# Substitutions in a nanobody against a HIT domain-containing protein

The target was a HIT domain-containing protein from the Bacteroidota/Chlorobiota group.

Target sequence: MEKLWSPWRSHFIETHGEVPADFSPFRKAWESPSEDAANMVLYRGLLAFIILNKYPYNAGHLLVVPVRQIGDFGALDEAERHEMIDLVAFGTAVLKEALKPHGFNVGMNLGRTAGAAIENHVHMHIVPRWNGDANFMPTLSETRVVSQEMKDVYERLIIARDKLLNETRRGE

Starting nanobody, numbered sequentially rather than by an antibody scheme: QVQLQESGGGLVQPGGSLRLSCAASGDISSINHMGWYRQSPGKQRELVATISAIGFTYHVYSVKGRFTISRENAKNAWYLQMNSLKPEDTGVYYCHAGFGGIEESWGQGTQVTVSS

Structure prediction before any mutation:
Amino acid sequence: MEKLWSPWRSHFIETHGEVPADFSPFRKAWESPSEDAANMVLYRGLLAFIILNKYPYNAGHLLVVPVRQIGDFGALDEAERHEMIDLVAFGTAVLKEALKPHGFNVGMNLGRTAGAAIENHVHMHIVPRWNGDANFMPTLSETRVVSQEMKDVYERLIIARDKLLNETRRGE
Amino acid sequence: QVQLQESGGGLVQPGGSLRLSCAASGDISSINHMGWYRQSPGKQRELVATISAIGFTYHVYSVKGRFTISRENAKNAWYLQMNSLKPEDTGVYYCHAGFGGIEESWGQGTQVTVSS
């Protein structure tokens, strides 16, 4: 069984201290479309969006997030759940085009005991995998070098997204 | 800016069919998704169906199997084929375009009346 590490939770606490009960970095990112590149928002749908995890276990770790801030997965509407799954399918297609992973882990952590760093806003993980990969994203200090690498990944994902969108518009 | 224009509404008997059309003009390449909404008298506007830029469709349960959203990229047009119409489908139908944020565009609406 492969381990999934989430340094996002540790880093979030270190930089922000205590988190207000109703705070969601996902809602903040959604509400700031002019900052999509800085927030690494990959795609905005009607009821859900895709964001690149800044503190990933693997390069290209995507999150699919409902626009509405809900902590209870069962409280999502049918339309919200339907679009989230469609965006998982699209996210894997973008990752295949951009990064050529050998496979994926897809899933959710519901609640703190399951490892959710953000309990008040559910999200699905798409974790690309390569043969022989391991814990490659240890907990590290933030540096310009790490930030630049994630910006490069984001740019590659955007190019792949645009290619796939253009193919869909042509009917190809 | 995107402008949306609906057409194809009208009066139809129960069990009949209509095809609604939505023509888009302006910066259509910025459209992230299109949708059809409806509003019955005294009720809030409700989602009927959506189609995303990536081609995925969704239909609410009450219309699934009877209504089909589609698009024709060559004409910058979106459609709602409505079959097996019921009196409960009566309302004003609005075309909607979203751009992946707070901005959105709505058509003026087209009346659909299903007389019992």

All structures, and all verdicts on whether binding rose, fell or held, were computed rather than measured.

## CDR2 and the target helices

The first variant, I31→F + Y58→H + G100→E, was a far poorer predicted binder than the start. In the nanobody, Y58 had rested against target E78, A79 and H82 and hydrogen-bonded to E78, while the backbone of G100 bonded to target R44. I31 had no steady partner. The variant could not be placed reliably, so its new contacts were unknown. A smaller ring at 58 or the loss of glycine at 100 may have hurt, and the start remained the parent sequence.

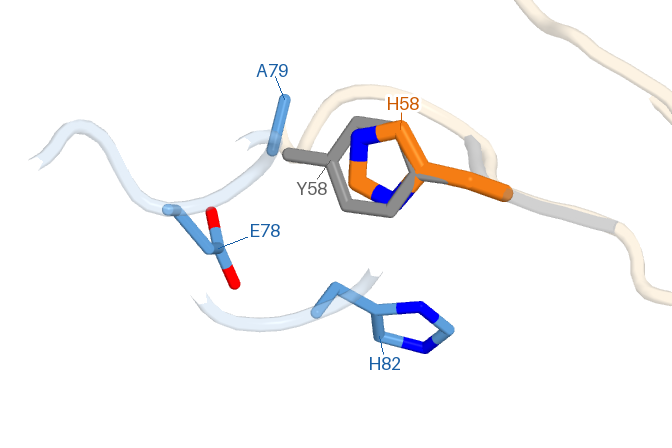
Y58→H laid onto the earlier pose near target E78, A79 and H82, with the old side chain gray, the new one orange and target residues blue. Only one of the repeated predictions is pictured each time, with dashes for its possible hydrogen bonds; only those that persist from model to model count as bonds in the text.

With S52→Y, predicted affinity was essentially unchanged. The serine had only grazed target Y43, whereas the tyrosine lay against target E83 and hydrogen-bonded to it. Binder N32 gained a backbone hydrogen bond to target Y43 and binder L47 met target L46, but binder N73 stopped packing against target R169. The added contacts brought no net benefit, and the substitution was not kept.

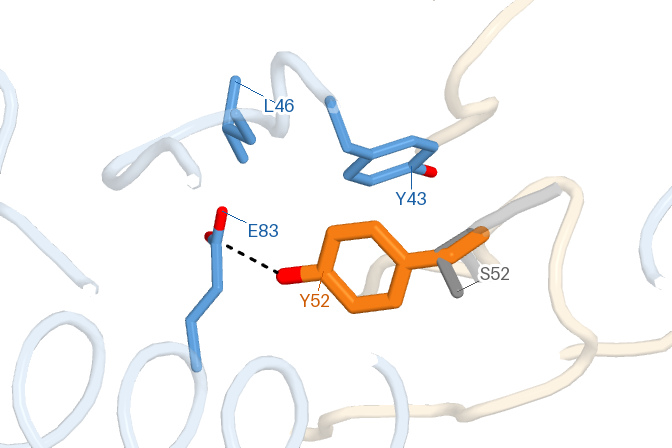
S52→Y with target Y43, L46 and E83.

T50→N + I54→F + Y58→H was inferior by the score. Binder T50 had sat against target L46, and I54 against a hydrophobic patch formed by target Y43, F90 and L165. No trustworthy pose emerged. Asparagine may be too polar beside a leucine, or phenylalanine too bulky for the patch, but the histidine at 58 could equally have been responsible.

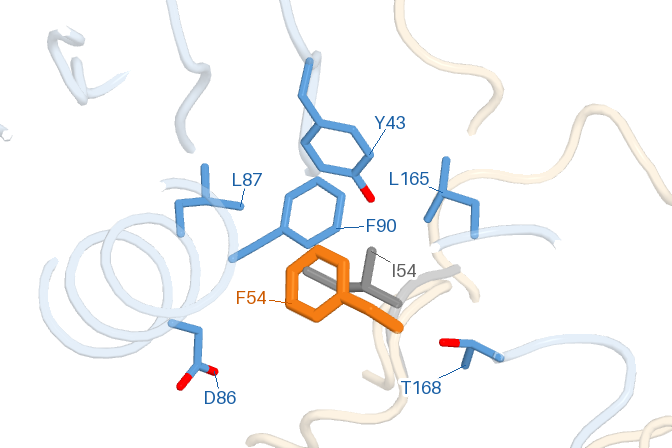
I54→F among target Y43, L87, F90 and L165.

For G55→T + F56→I + G100→A, the modelled interface deteriorated sharply. Binder G55 had been in marginal contact with target T168, F56 had leaned on target D86, and G100 had supplied the backbone bond to target R44. The new arrangement was uncertain. Glycine allows backbone angles that other residues resist, so replacing two may have strained the loops, although an aromatic ring was lost at the same time.

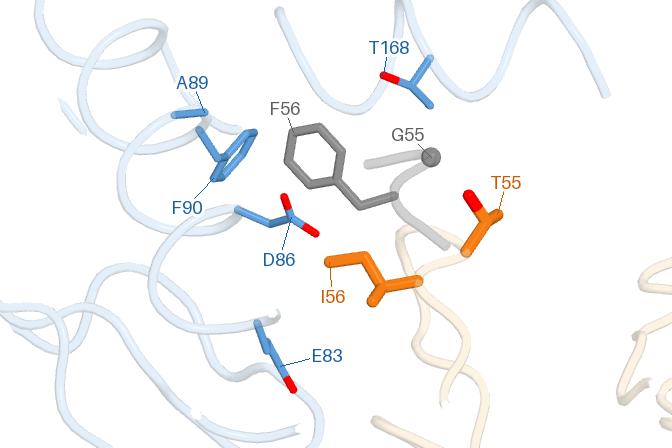
F56→I + G55→T near target D86, F90 and T168.

## The loops around target Y43 and R44

G101→I alone was expected to be a much weaker binder. This CDR3 glycine had only brushed target W30 and R44, yet with isoleucine there the nanobody had no dependable placement. A residue with little contact can still matter, presumably here by letting the loop turn or approach closely enough for binder G100 to bond with target R44.

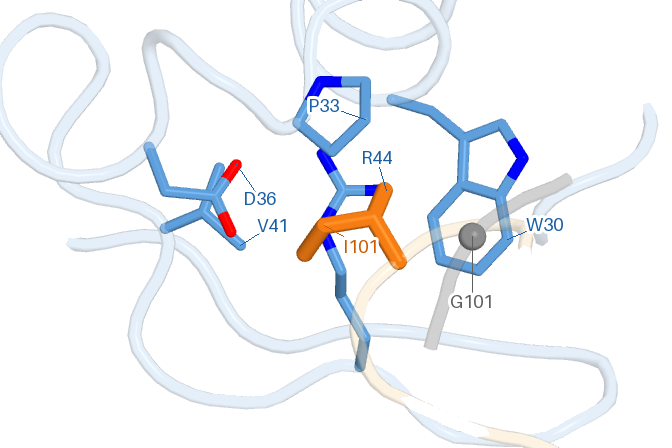
G101→I overlaid on the earlier pose, near target W30, P33 and R44.

The next variant, G101→L, lowered predicted affinity greatly. Leucine branches farther from the backbone than isoleucine, but it too gave no convincing pose beside target W30 and R44. Branching close to the backbone was therefore unlikely to be the whole problem.

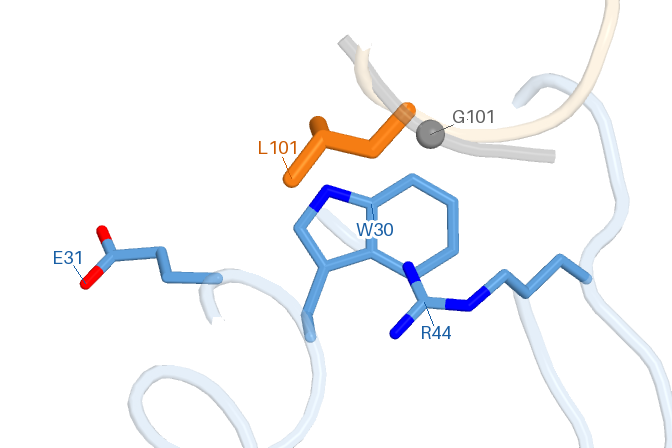
G101→L with target W30, E31 and R44.

N32→H + T57→K + G101→F was far inferior to the parent sequence by the score. Binder N32 had hydrogen-bonded to the backbone of target R44, and T57 had lightly touched target H82 and D86. What the replacements touched could not be established. The single substitutions at 101 suggested that phenylalanine might have been enough to cause the drop, so little could be concluded about the other two.

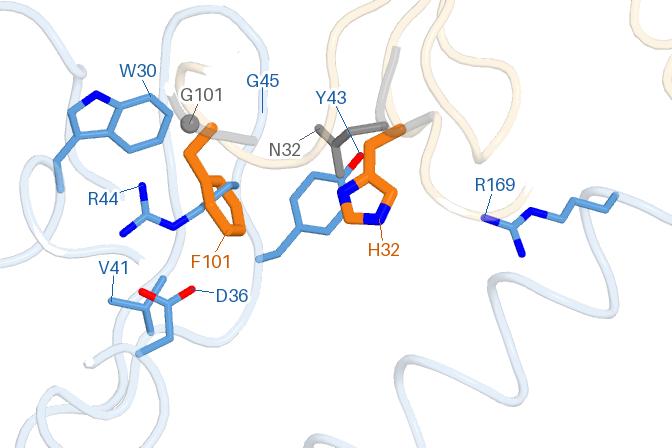
G101→F + N32→H superimposed on the earlier pose, near target W30, Y43, R44 and G45.

A53→M left the design about level by the score. The CDR2 alanine had been at the edge of contact with target Y43, L165 and T168, and the longer methionine reached target R169. Binder R71 came against target E172, while binder N73 lost its packing with R169. This looked like an exchange of contacts, and the parent sequence kept alanine.

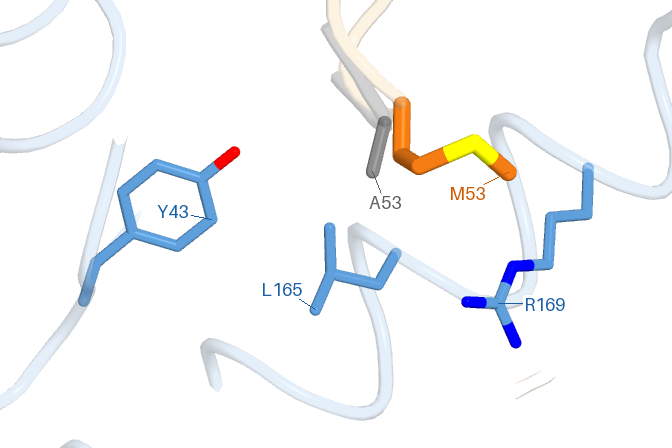
A53→M with target Y43, L165 and R169.

Predicted affinity decreased with G101→P, though less steeply than with isoleucine or leucine. The glycine's faint contacts with target W30 and R44 gave way to an unresolved pose. Proline is compact but locks the backbone, so the result fitted a need for either flexibility or very little bulk at this position.

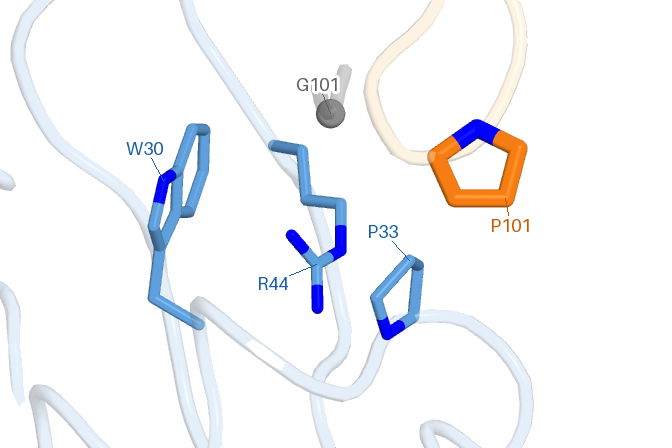
G101→P set onto the earlier pose, with target W30, P33 and R44.

## The hydrophobic patch and its surroundings

I54→T + Y58→S + G100→L made a much poorer predicted binder. All three positions had held contacts: 54 with the target's hydrophobic patch, 58 with target E78, A79 and H82, and 100 with target R44. No reliable complex was obtained. Two smaller, polar side chains probably gave up buried surface, but that could not be separated from the loss of the glycine.

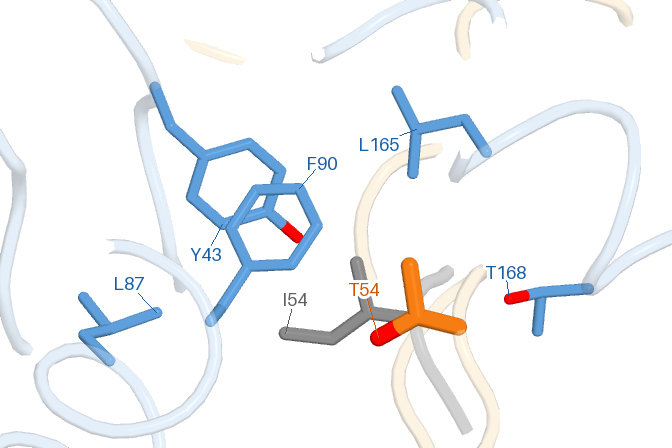
I54→T overlaid on the earlier pose, among target Y43, L87, F90 and L165.

With I31→L + I54→G + G101→L, the modelled interface deteriorated badly. Binder I31 had no lasting contact to lose, but glycine at 54 removed the side chain that had met target Y43, F90 and L165. The pose was indeterminate. Since G101→L had caused a large drop by itself, this variant did not reveal the cost of emptying the patch.

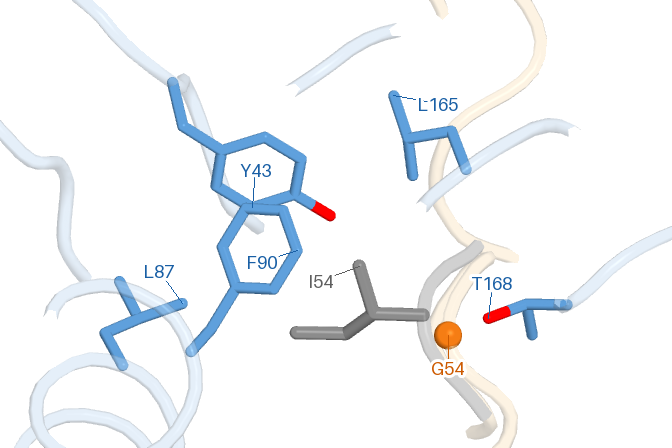
I54→G placed on the earlier pose, near target Y43, F90, L165 and T168.

H33→T + I54→L + T57→I was expected to be a stronger binder and became the parent sequence. Binder T33 kept the histidine's contact with target L46, and L54 met the same target Y43, F90 and L165 as before. I57 only skimmed target H82. Nearby, binder F56 gained contact with target F90, while binder N73 lost its packing against target R169. Leucine's different shape may have let CDR2 settle more snugly on the patch, but none of the three substitutions was tested alone.

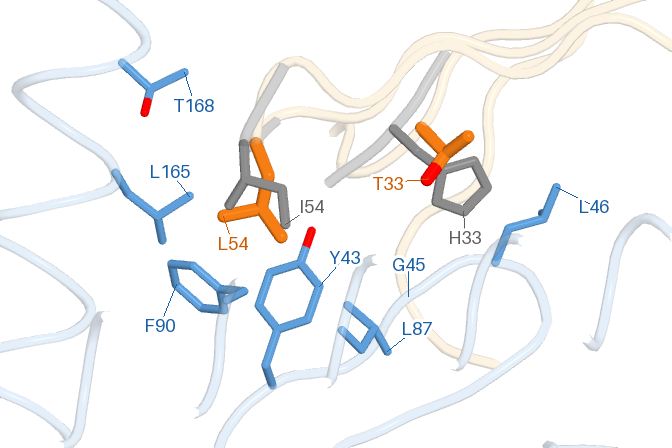
I54→L + H33→T with target Y43, L46, F90 and L165.

On that background, T33→N + F56→W + G100→I brought a large decrease in predicted affinity. It altered the residues facing target L46, target D86 and F90, and target R44, respectively, and left no credible pose. Tryptophan may have been too large or asparagine too polar. However, every variant that replaced binder G100 had fared very poorly, always in combination with other substitutions.

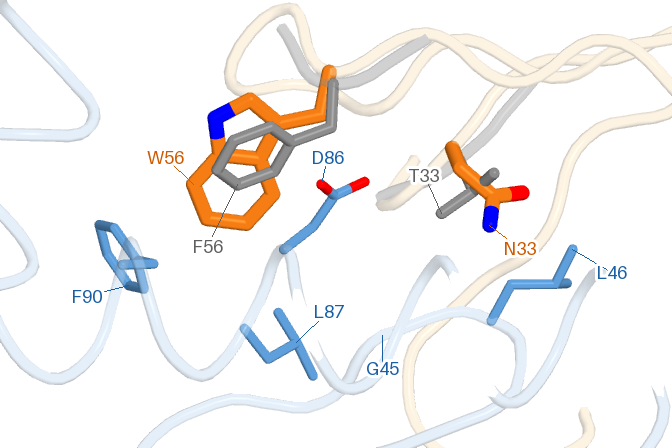
F56→W + T33→N laid over the earlier pose, near target L46, D86 and F90.

N32→H + F56→T + G101→E was expected to bind far more weakly. It removed the asparagine that bonded to the backbone of target R44, the ring lying against target D86 and F90, and the glycine near target W30. The new contacts could not be assigned. Glutamate might in principle pair with target R44, but nothing suggested that it made up for these losses.

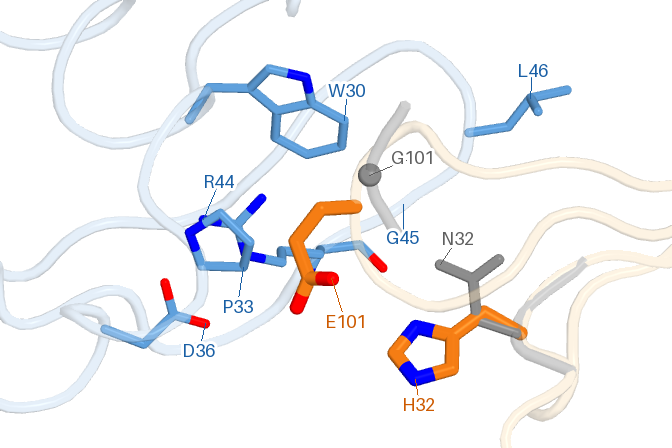
G101→E + N32→H on the earlier pose, near target W30, D36, R44 and G45.

A53→V produced a better predicted binder and was carried forward. Where alanine had scarcely reached target Y43, L165 and T168, valine made a definite contact with L165. Because this was a single substitution, the gain belonged to position 53. A short, branched side chain apparently extended the hydrophobic contact beside binder L54. Methionine, tried in the earlier parent sequence, had instead reached target R169 without benefit.

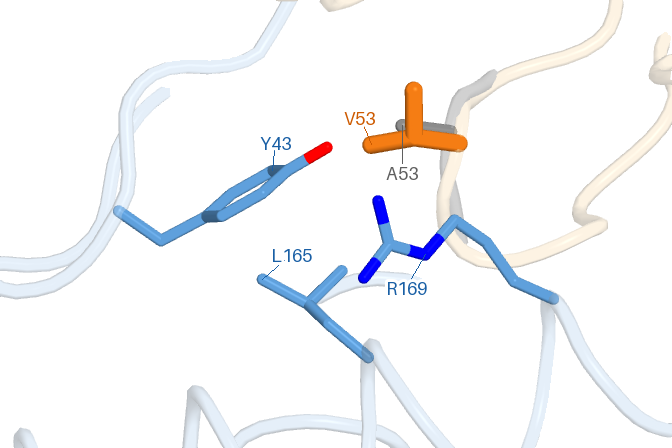
A53→V with target Y43, L165 and R169.

## Target E78 and the rim of the interface

With I28→V + Y58→F + I102→P, the modelled interface improved, and the variant became the parent sequence. Binder F58 stayed against target E78, A79 and H82 but lost the tyrosine's hydrogen bond, while the backbone of binder Y61 gained one to E78. Position 28 still had no steady contact, and P102 just reached target W30, where isoleucine had made no lasting contact. The hydroxyl at 58 was evidently dispensable here, although the gain could not be assigned to one substitution.

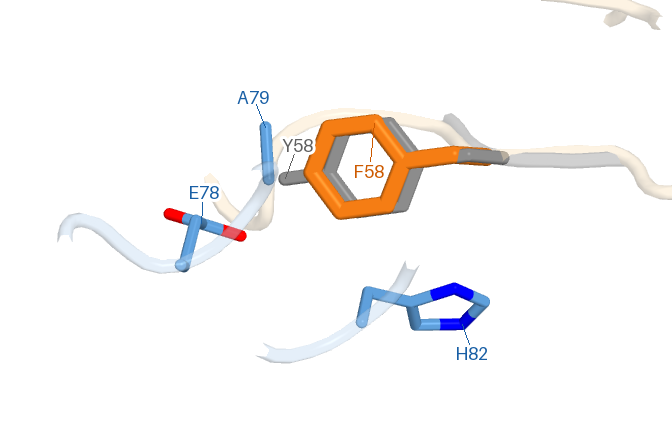
Y58→F with target E78, A79 and H82.

S29→D made no appreciable difference to predicted affinity. Neither serine nor aspartate at this CDR1 position engaged the target consistently, so the added charge probably faced solvent. The parent sequence was retained.

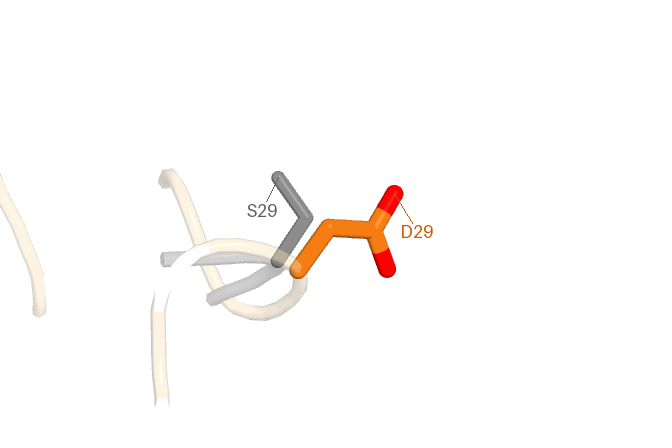
S29→D, with no target residue close enough to be drawn.

## The interface as a whole

The best design carried I28→V + H33→T + A53→V + I54→L + T57→I + Y58→F + I102→P. It was a far better predicted binder than the start, and its interface was modelled with confidence.

Final sequence: QVQLQESGGGLVQPGGSLRLSCAASGDVSSINTMGWYRQSPGKQRELVATISVLGFIFHVYSVKGRFTISRENAKNAWYLQMNSLKPEDTGVYYCHAGFGGPEESWGQGTQVTVSS

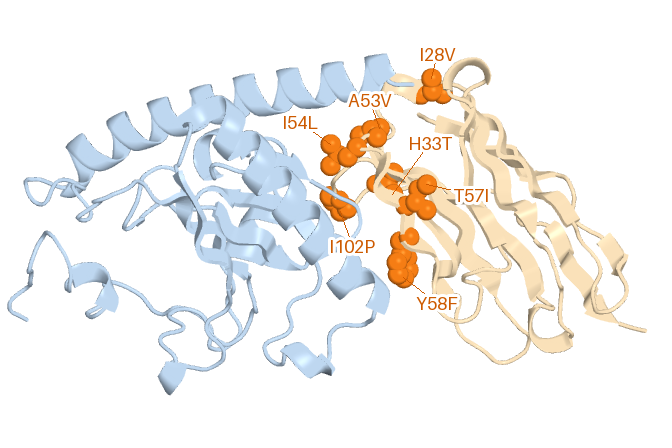
The final complex, with the target pale blue, the binder pale orange and side chains that differ from the start as orange spheres.

The predictions favored a hydrophobic CDR2 of closely matched shape. Binder L54 covered target Y43, F90 and L165, F56 lay against target D86 and F90, and F58 set an aromatic ring against target E78, A79 and H82. Valine was preferred at 53, although its contact with L165 was not among the main contacts of the final model. At 33, threonine was enough to meet target L46.

Polar contacts surrounded this core. Binder N32 bonded to the backbone of target R44, and the backbones of binder G100 and Y61 bonded to target R44 and E78, respectively. Target E172 formed a salt bridge with the nanobody's framework residue R71 and a hydrogen bond with its N73.

The clearest thing to avoid was replacing binder G101. The predictions also favored keeping G100 and N32, a medium-sized aliphatic side chain at 54, phenylalanine at 56, and phenylalanine or tyrosine at 58, though that evidence came only from combined substitutions. Reaching for extra contacts with long side chains at 52 or 53 brought no predicted gain, whereas modest changes that preserved the hydrophobic core and both CDR3 glycines fared best.